# Residue replacements in a minibinder against SaeR

The target is the response regulator SaeR.

Target sequence: MPRVLVVDDDPMVCVAIEVCLQRQGFEVTVADGGESGMRALDNDIFDVMLVDVFMPHMRGFEAIRVFHERAPDIPVIAMSGYAFANADRAPDFLRMTIELGASACLRKPFTPQALIAAVNECIAKSAPSARLSK

Starting binder sequence: SYINPTLNKIFSLVQNAKMIKELKEMIEESDDDEDNEKLLKELEKRRKEIKKQAEEVKKTANLDSEEQKILDALLKRL

Modelled complex:
């Protein structure tokens, strides 16, 4: 069963993502910030991480770099907040998250379909050959 | 992978409510108020619209227990 770490300081966003992914057969762990996200990585193994770039005390693209450096084999999906919803700044956000090691980026508000697709793509690219059908 | 239209709507409402809260906090941390009061009023209008949409979903949709819990929590905060 694929395992997903969700790092977002809003508990309702975390619950909504958790419900969505659990219905697709994922095992989900939620973390409410950078520190609890790092503790989760210390204690468990994950197939993909969803990391919010708009969290207090670990803001912006630095969060992406920190999580990717801590677990470079686990794909990171960056979740953008309101500050990057401006269309003129969207290309800069995507470029910066990829340069910092993110495997994909989801702009809020994203659909459940976009979420599931991004998670499946990241897992498929990094999956050991024995985990899913080839 | 079927994605139920009700979950789609709830997912959108939760994220938009979070984005409005974040923007309000950013504006309130700025102490320059010339356009900030107009912007805060616009964000309050958007919050009320999200609340109205959430109430409509609760009233008209066939919600499962998880969806109902999310929507109730959202309405309590809005």

All structures and outcomes here are computed predictions, and none has been measured in an experiment.

## M26K

What is the verdict on M26K? It is predicted to be beneficial. The starting binder cannot be placed reliably on the target, whereas this mutant can. K26, in binder helix 1, makes no lasting contact with the target, so direct contacts do not explain the gain. The mutant becomes the reference, the best design so far, on which further replacements are made and judged.

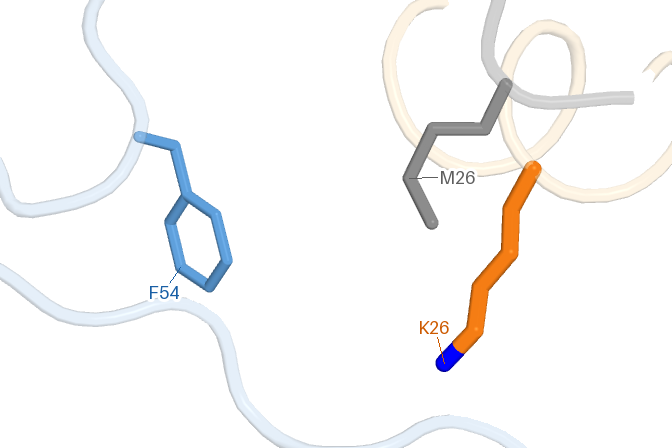
M26K is shown with target F54, with the old side chain in gray, the new one in orange and the target in blue. Dashes in these pictures mark polar contacts in a single prediction; the text follows the consensus of the predictions, so the two can differ.

## F11D

For binding, is F11D one to keep or toss? Toss it; predicted binding worsens greatly. F11, in binder helix 1, nestles against target A16, I17, F110, T111 and P112. With aspartate, the binder has no dependable placement. A small, charged side chain is probably a poor substitute for an aromatic ring on this largely nonpolar patch.

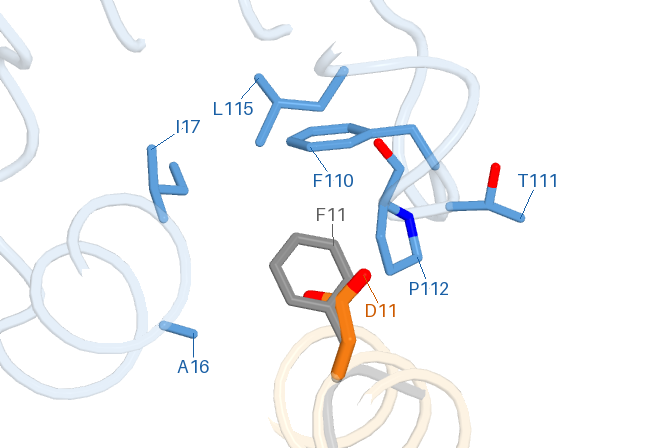
F11D is overlaid on the reference pose, with target A16, I17, F110, T111, P112 and L115.

## V14A

Would V14A make the binder hold the target any differently from the reference? Yes, it is expected to bind more weakly. V14, in binder helix 1, rests against target M12 and V13, and with alanine the binding mode becomes uncertain. A lone methyl group likely leaves part of this hydrophobic contact unfilled.

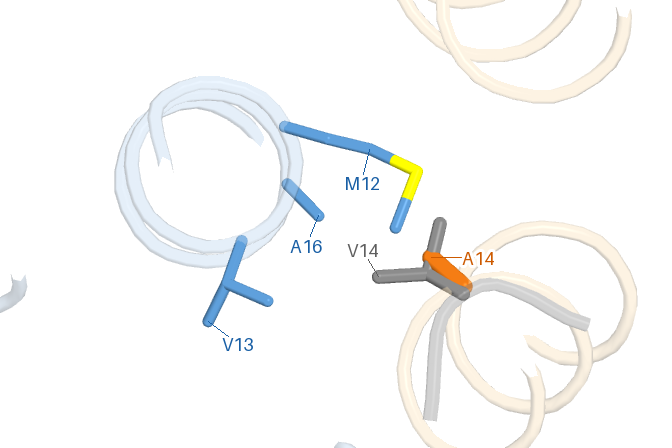
V14A appears with target M12, V13 and A16.

## E67D

How does E67D alter the interaction between binder and target? The modelled interaction is greatly diminished. E67, in binder helix 3, lies against target R23 and forms a salt bridge with it. Aspartate keeps the charge, yet the mutant finds no convincing position. Being one methylene shorter, it may meet the arginine less comfortably.

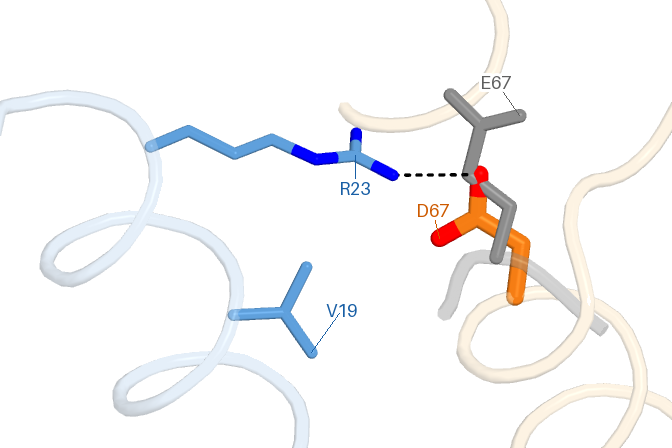
E67D appears with target V19 and R23.

## L74Y

What is the verdict on L74Y? It is computed to be strongly detrimental. L74, in binder helix 3, contacts target M12, and with tyrosine the complex can no longer be modelled with confidence. The larger, rigid ring and its polar hydroxyl may not fit where leucine does.

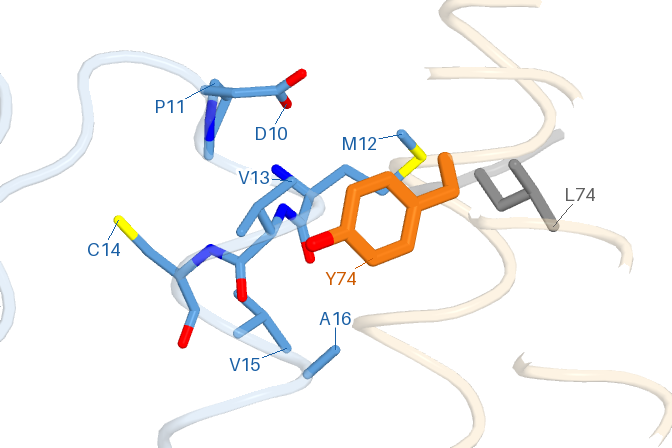
L74Y is overlaid on the reference pose, with target residues D10 through A16.

## S65P

Keep or toss S65P? Either would do, as predicted binding is about the same. Neither serine nor proline at this position in binder helix 3 holds on to the target. Elsewhere, binder A73 gains contact with target M12, while binder E66 loses its salt bridge to target R23, and these shifts may offset each other. The reference retains S65.

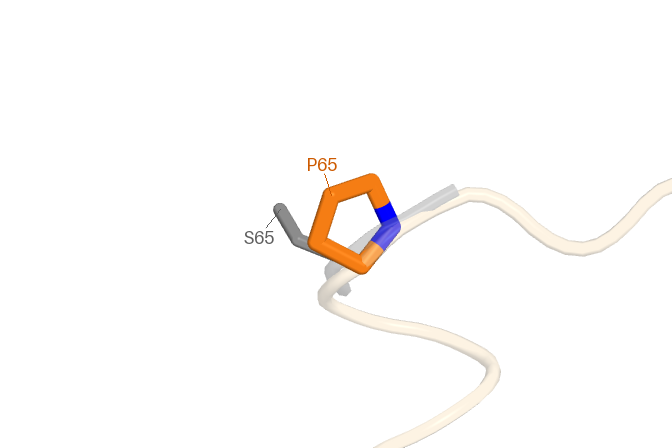
S65P is shown with no target residue near enough to draw.

## V14M

Would the V14M mutant bind any differently from the reference? Yes, more weakly, according to the prediction. Valine's contacts with target M12 and V13 give way to an uncertain binding mode. Since both the smaller alanine and the longer methionine do worse, the site seems to favor valine's compact, branched shape.

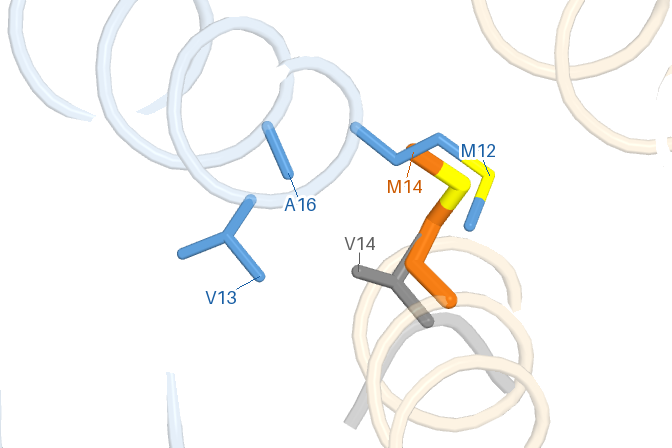
V14M appears with target M12, V13 and A16.

## V14A/E22I

What does V14A/E22I do to the interaction? It sharply diminishes the predicted interaction. In the reference, binder V14 meets target M12 and V13, while E22, further along helix 1, forms a salt bridge with target K108. The mutant has no reliable placement. It fares worse than V14A alone, suggesting that losing the glutamate adds to the harm.

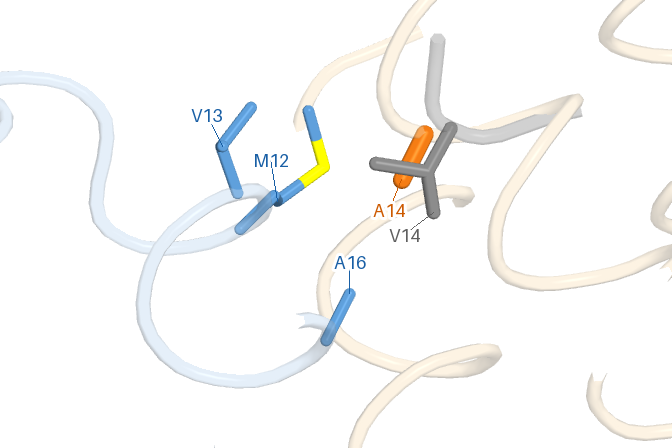
V14A, from V14A/E22I, appears with target M12, V13 and A16.

## E22Q/I70V

What is the verdict on E22Q/I70V? It is expected to be detrimental. Glutamine removes the charge that pairs binder E22 with target K108. Valine trims I70, in binder helix 3, which sits against target V15, A16 and V19. Both replacements are conservative, yet the binder's position becomes doubtful, and either or both could be responsible.

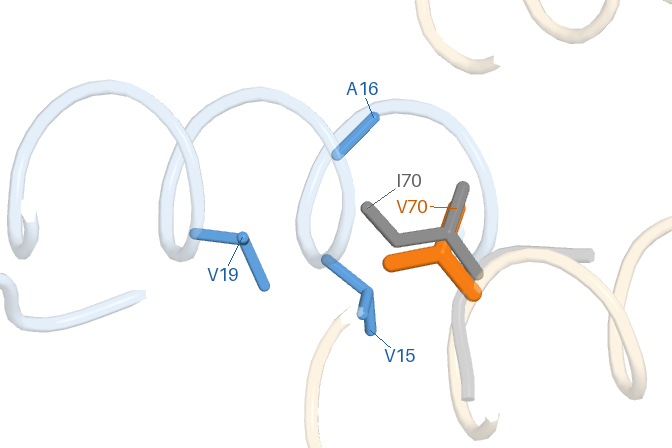
I70V, from E22Q/I70V, appears with target V15, A16 and V19.

## K18R

Is K18R one to keep or toss? Keep it; predicted binding improves. K18, in binder helix 1, forms salt bridges with target D8 and D10 but lies near the like charge of target K108. Arginine bridges to target D9 and D10, preserves the packing against D10 and V13, and avoids K108 in this model. Binder A73 also gains contact with target M12.

The broad guanidinium group, with its additional hydrogen bond donors, plausibly suits this acidic loop better. The reference now carries M26K/K18R.

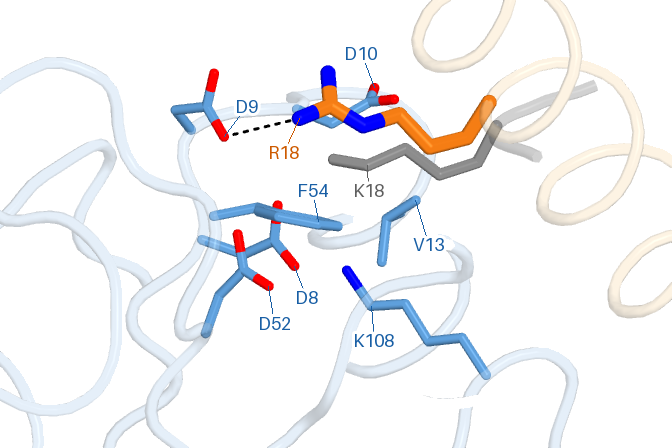
K18R appears with target D8, D9, D10, V13, D52, F54 and K108.

## N4D/R18P

Would N4D/R18P change how the binder holds the target? Yes, it is predicted to bind far more weakly. N4, in a binder loop, only grazes target R23, whereas binder R18 pairs with target D9 and D10. The mutant settles into no clear position. Proline removes that positive charge and tends to break helices, making it the likelier cause, although neither replacement is tested alone.

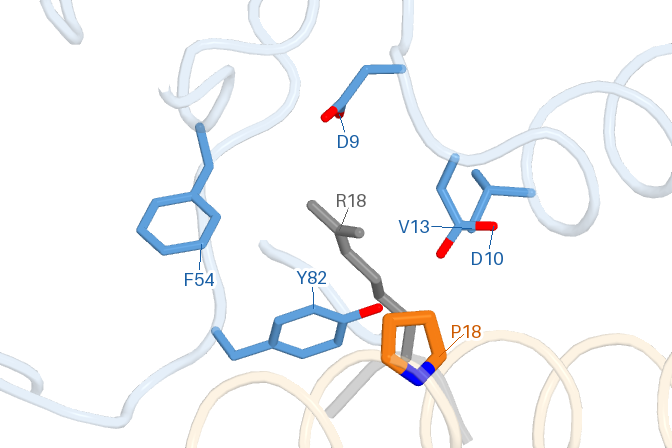
R18P, from N4D/R18P, appears with target D9, D10, V13, F54 and Y82.

## E67D on the M26K/K18R background

How does E67D alter the interaction now that R18 is present? The computed interaction is diminished, though less severely than before. D67 keeps the salt bridge to target R23 but no longer lies against that residue. Binder L7 and F11 lose contact with target V19 and L115, respectively, and binder R18 nears the like charge of target K108. New contacts from binder Q15 to target F110 and binder M19 to target K108 apparently do not compensate. Both E67D mutants suggest that length matters here even when charge is preserved.

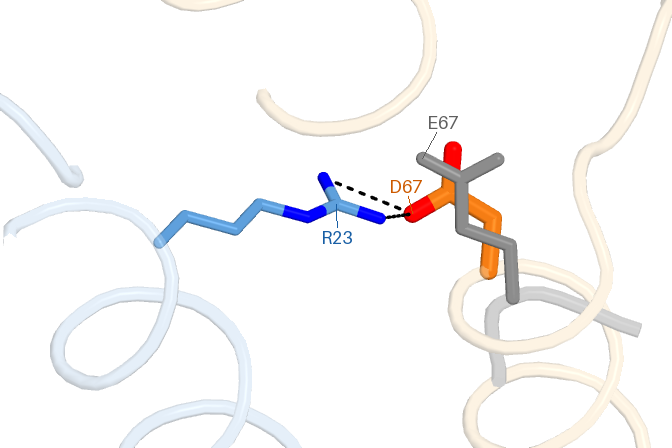
E67D appears with target R23.

## Q15E

What is the verdict on Q15E? It is essentially neutral in the prediction. Q15, in binder helix 1, touches target P109 and makes backbone-mediated hydrogen bonds with target Y82 and F110. Glutamate loses these bonds but rests against both P109 and F110. Binder R18 gains a salt bridge to target D8, while like charges approach: binder R18 to target K108, and binder E22 to target D52. Gains and losses seem to balance, and Q15 stays.

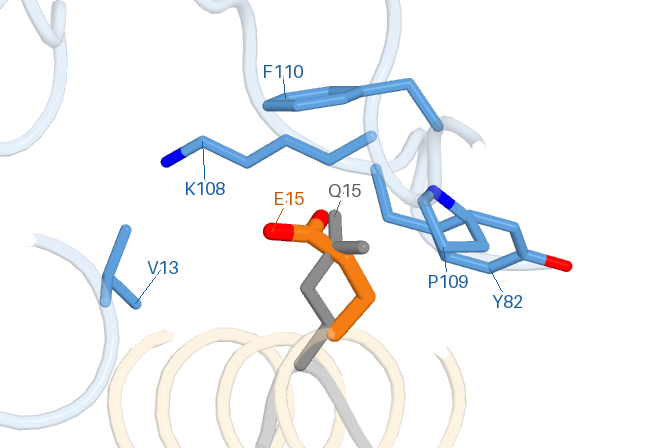
Q15E appears with target V13, Y82, K108, P109 and F110.

## E22I

Keep or toss E22I on its own? Toss it; modelled binding worsens. In the current reference, binder E22 leans on target Y82 and hydrogen bonds to its backbone. Isoleucine makes no persistent target contact, and its inability to form that bond probably contributes to the loss.

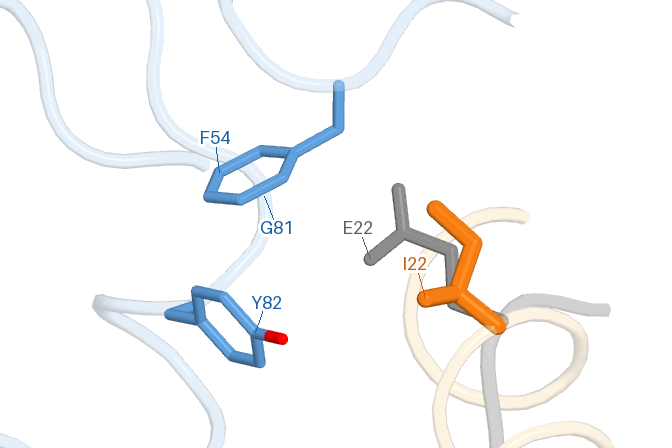
E22I appears with target F54, G81 and Y82.

## E22S/D64Q

Would E22S/D64Q bind any differently from the reference? Yes, weaker binding is expected. Serine, perhaps too short, loses the contacts of binder E22 with target Y82. Replacing D64, in a binder loop, removes a salt bridge to target R23, and binder E66 loses its own bridge to that arginine. Neither new side chain engages the target consistently, and their effects cannot be separated.

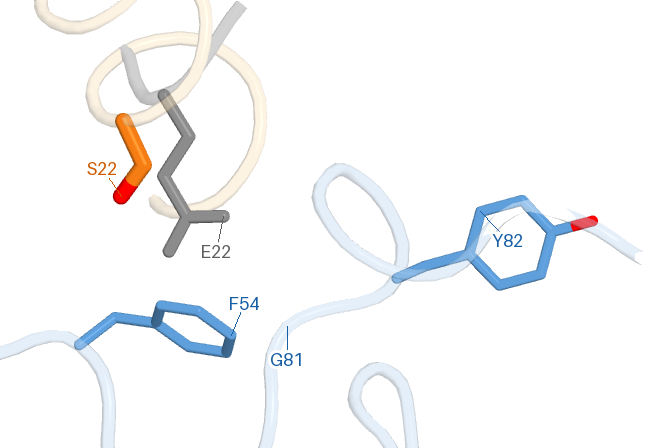
E22S, from E22S/D64Q, appears with target F54, G81 and Y82.

## I3R

How does I3R affect the interaction? The predicted interaction is diminished. I3, in the binder's N-terminal loop, covers target P112 and I116, whereas arginine finds no stable partner. Binder L7, F11 and A73 also lose contact with target V19, L115 and M12, respectively. Binder R18 adds salt bridges to target D8 and D52, while nearing target K108, but the lost hydrophobic packing appears to matter more.

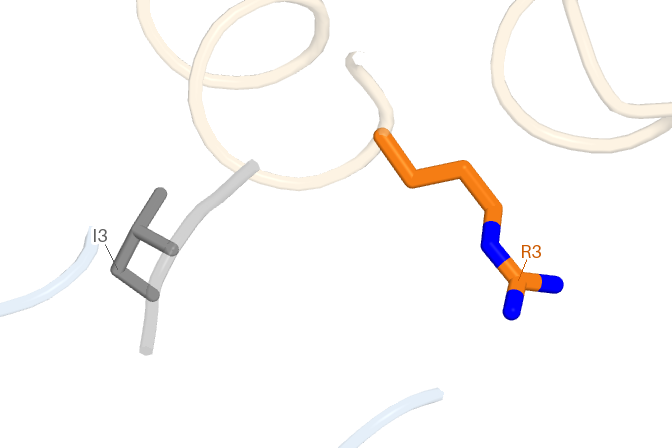
I3R is shown with the reference binder overlaid on the mutant's pose and no target residue near enough to draw.

## N8Q/R77W

What is the verdict on N8Q/R77W? It is predicted to be strongly beneficial. In binder helix 1, N8 contacts target P112, whereas Q8 merely brushes target Q113. In helix 3, W77 gives up arginine's salt bridge to target D10 but stays against target M12. Binder A17 now also meets M12, binder Q15 rests on target F110, and binder R18 bridges to target D52, although binder L7 leaves target V19.

Tryptophan's broad ring may be a better partner for the methionine, but neither replacement is tested alone, so the credit belongs to the pair. Both are carried forward.

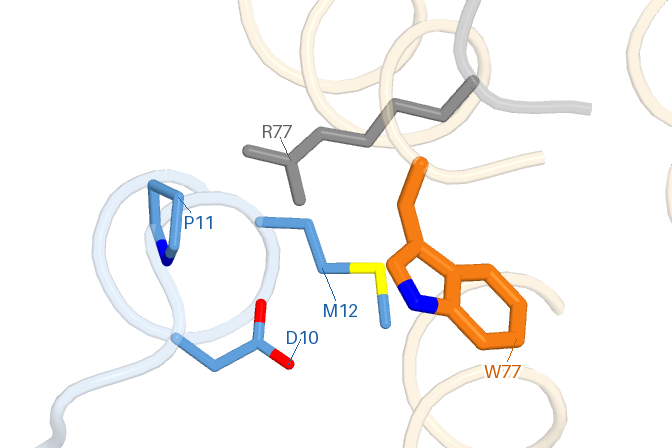
R77W, from N8Q/R77W, appears with target D10, P11 and M12.

## N8Q/K18R/M26K/R77W

The best design overall combines these four replacements. It is predicted to bind far better than the starting binder, and its interface is modelled with confidence.

Final binder sequence: SYINPTLQKIFSLVQNARMIKELKEKIEESDDDEDNEKLLKELEKRRKEIKKQAEEVKKTANLDSEEQKILDALLKWL

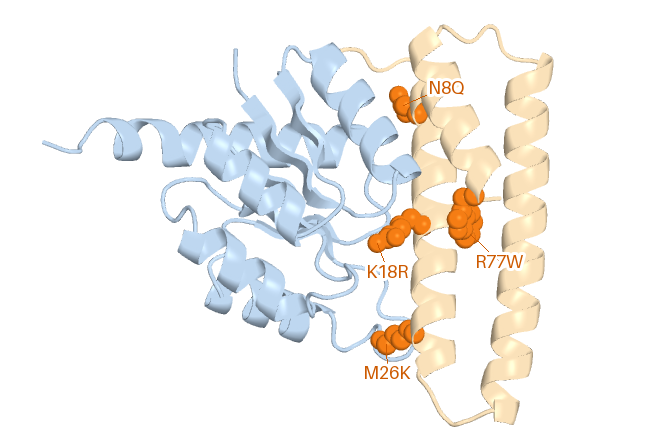
The whole final complex is shown with the target in pale blue, the binder in pale orange and the side chains of N8Q/K18R/M26K/R77W as orange spheres.

## What SaeR wants from a binder

The predictions favor a closely fitted hydrophobic center. At binder position 11, an aromatic ring suits the patch around target A16, I17, F110 and P112. At position 14, compact valine suits target M12 and V13, and at position 3, a nonpolar side chain covers target P112 and I116. In helix 3 of the final design, I70 meets target V15, A16 and V19, and W77 meets target M12, though the evidence for tryptophan comes only alongside Q8.

Around this center, they favor complementary charges with enough reach. Arginine at binder position 18 faces target D8, D9, D10 and D52. Glutamate at 67, joined by binder D64 and E66, engages target R23. Glutamate at 22 reaches target K108 or Y82, depending on the model. Lysine is preferred to methionine at 26, for reasons the contacts do not reveal.

The predictions argue against putting charge at binder positions 3 or 11, resizing V14, enlarging L74 to tyrosine, shortening E67, making position 22 nonpolar and, probably, placing proline within helix 1. Extra salt bridges alone are no guarantee of better predicted binding, especially when hydrophobic contacts are lost in exchange.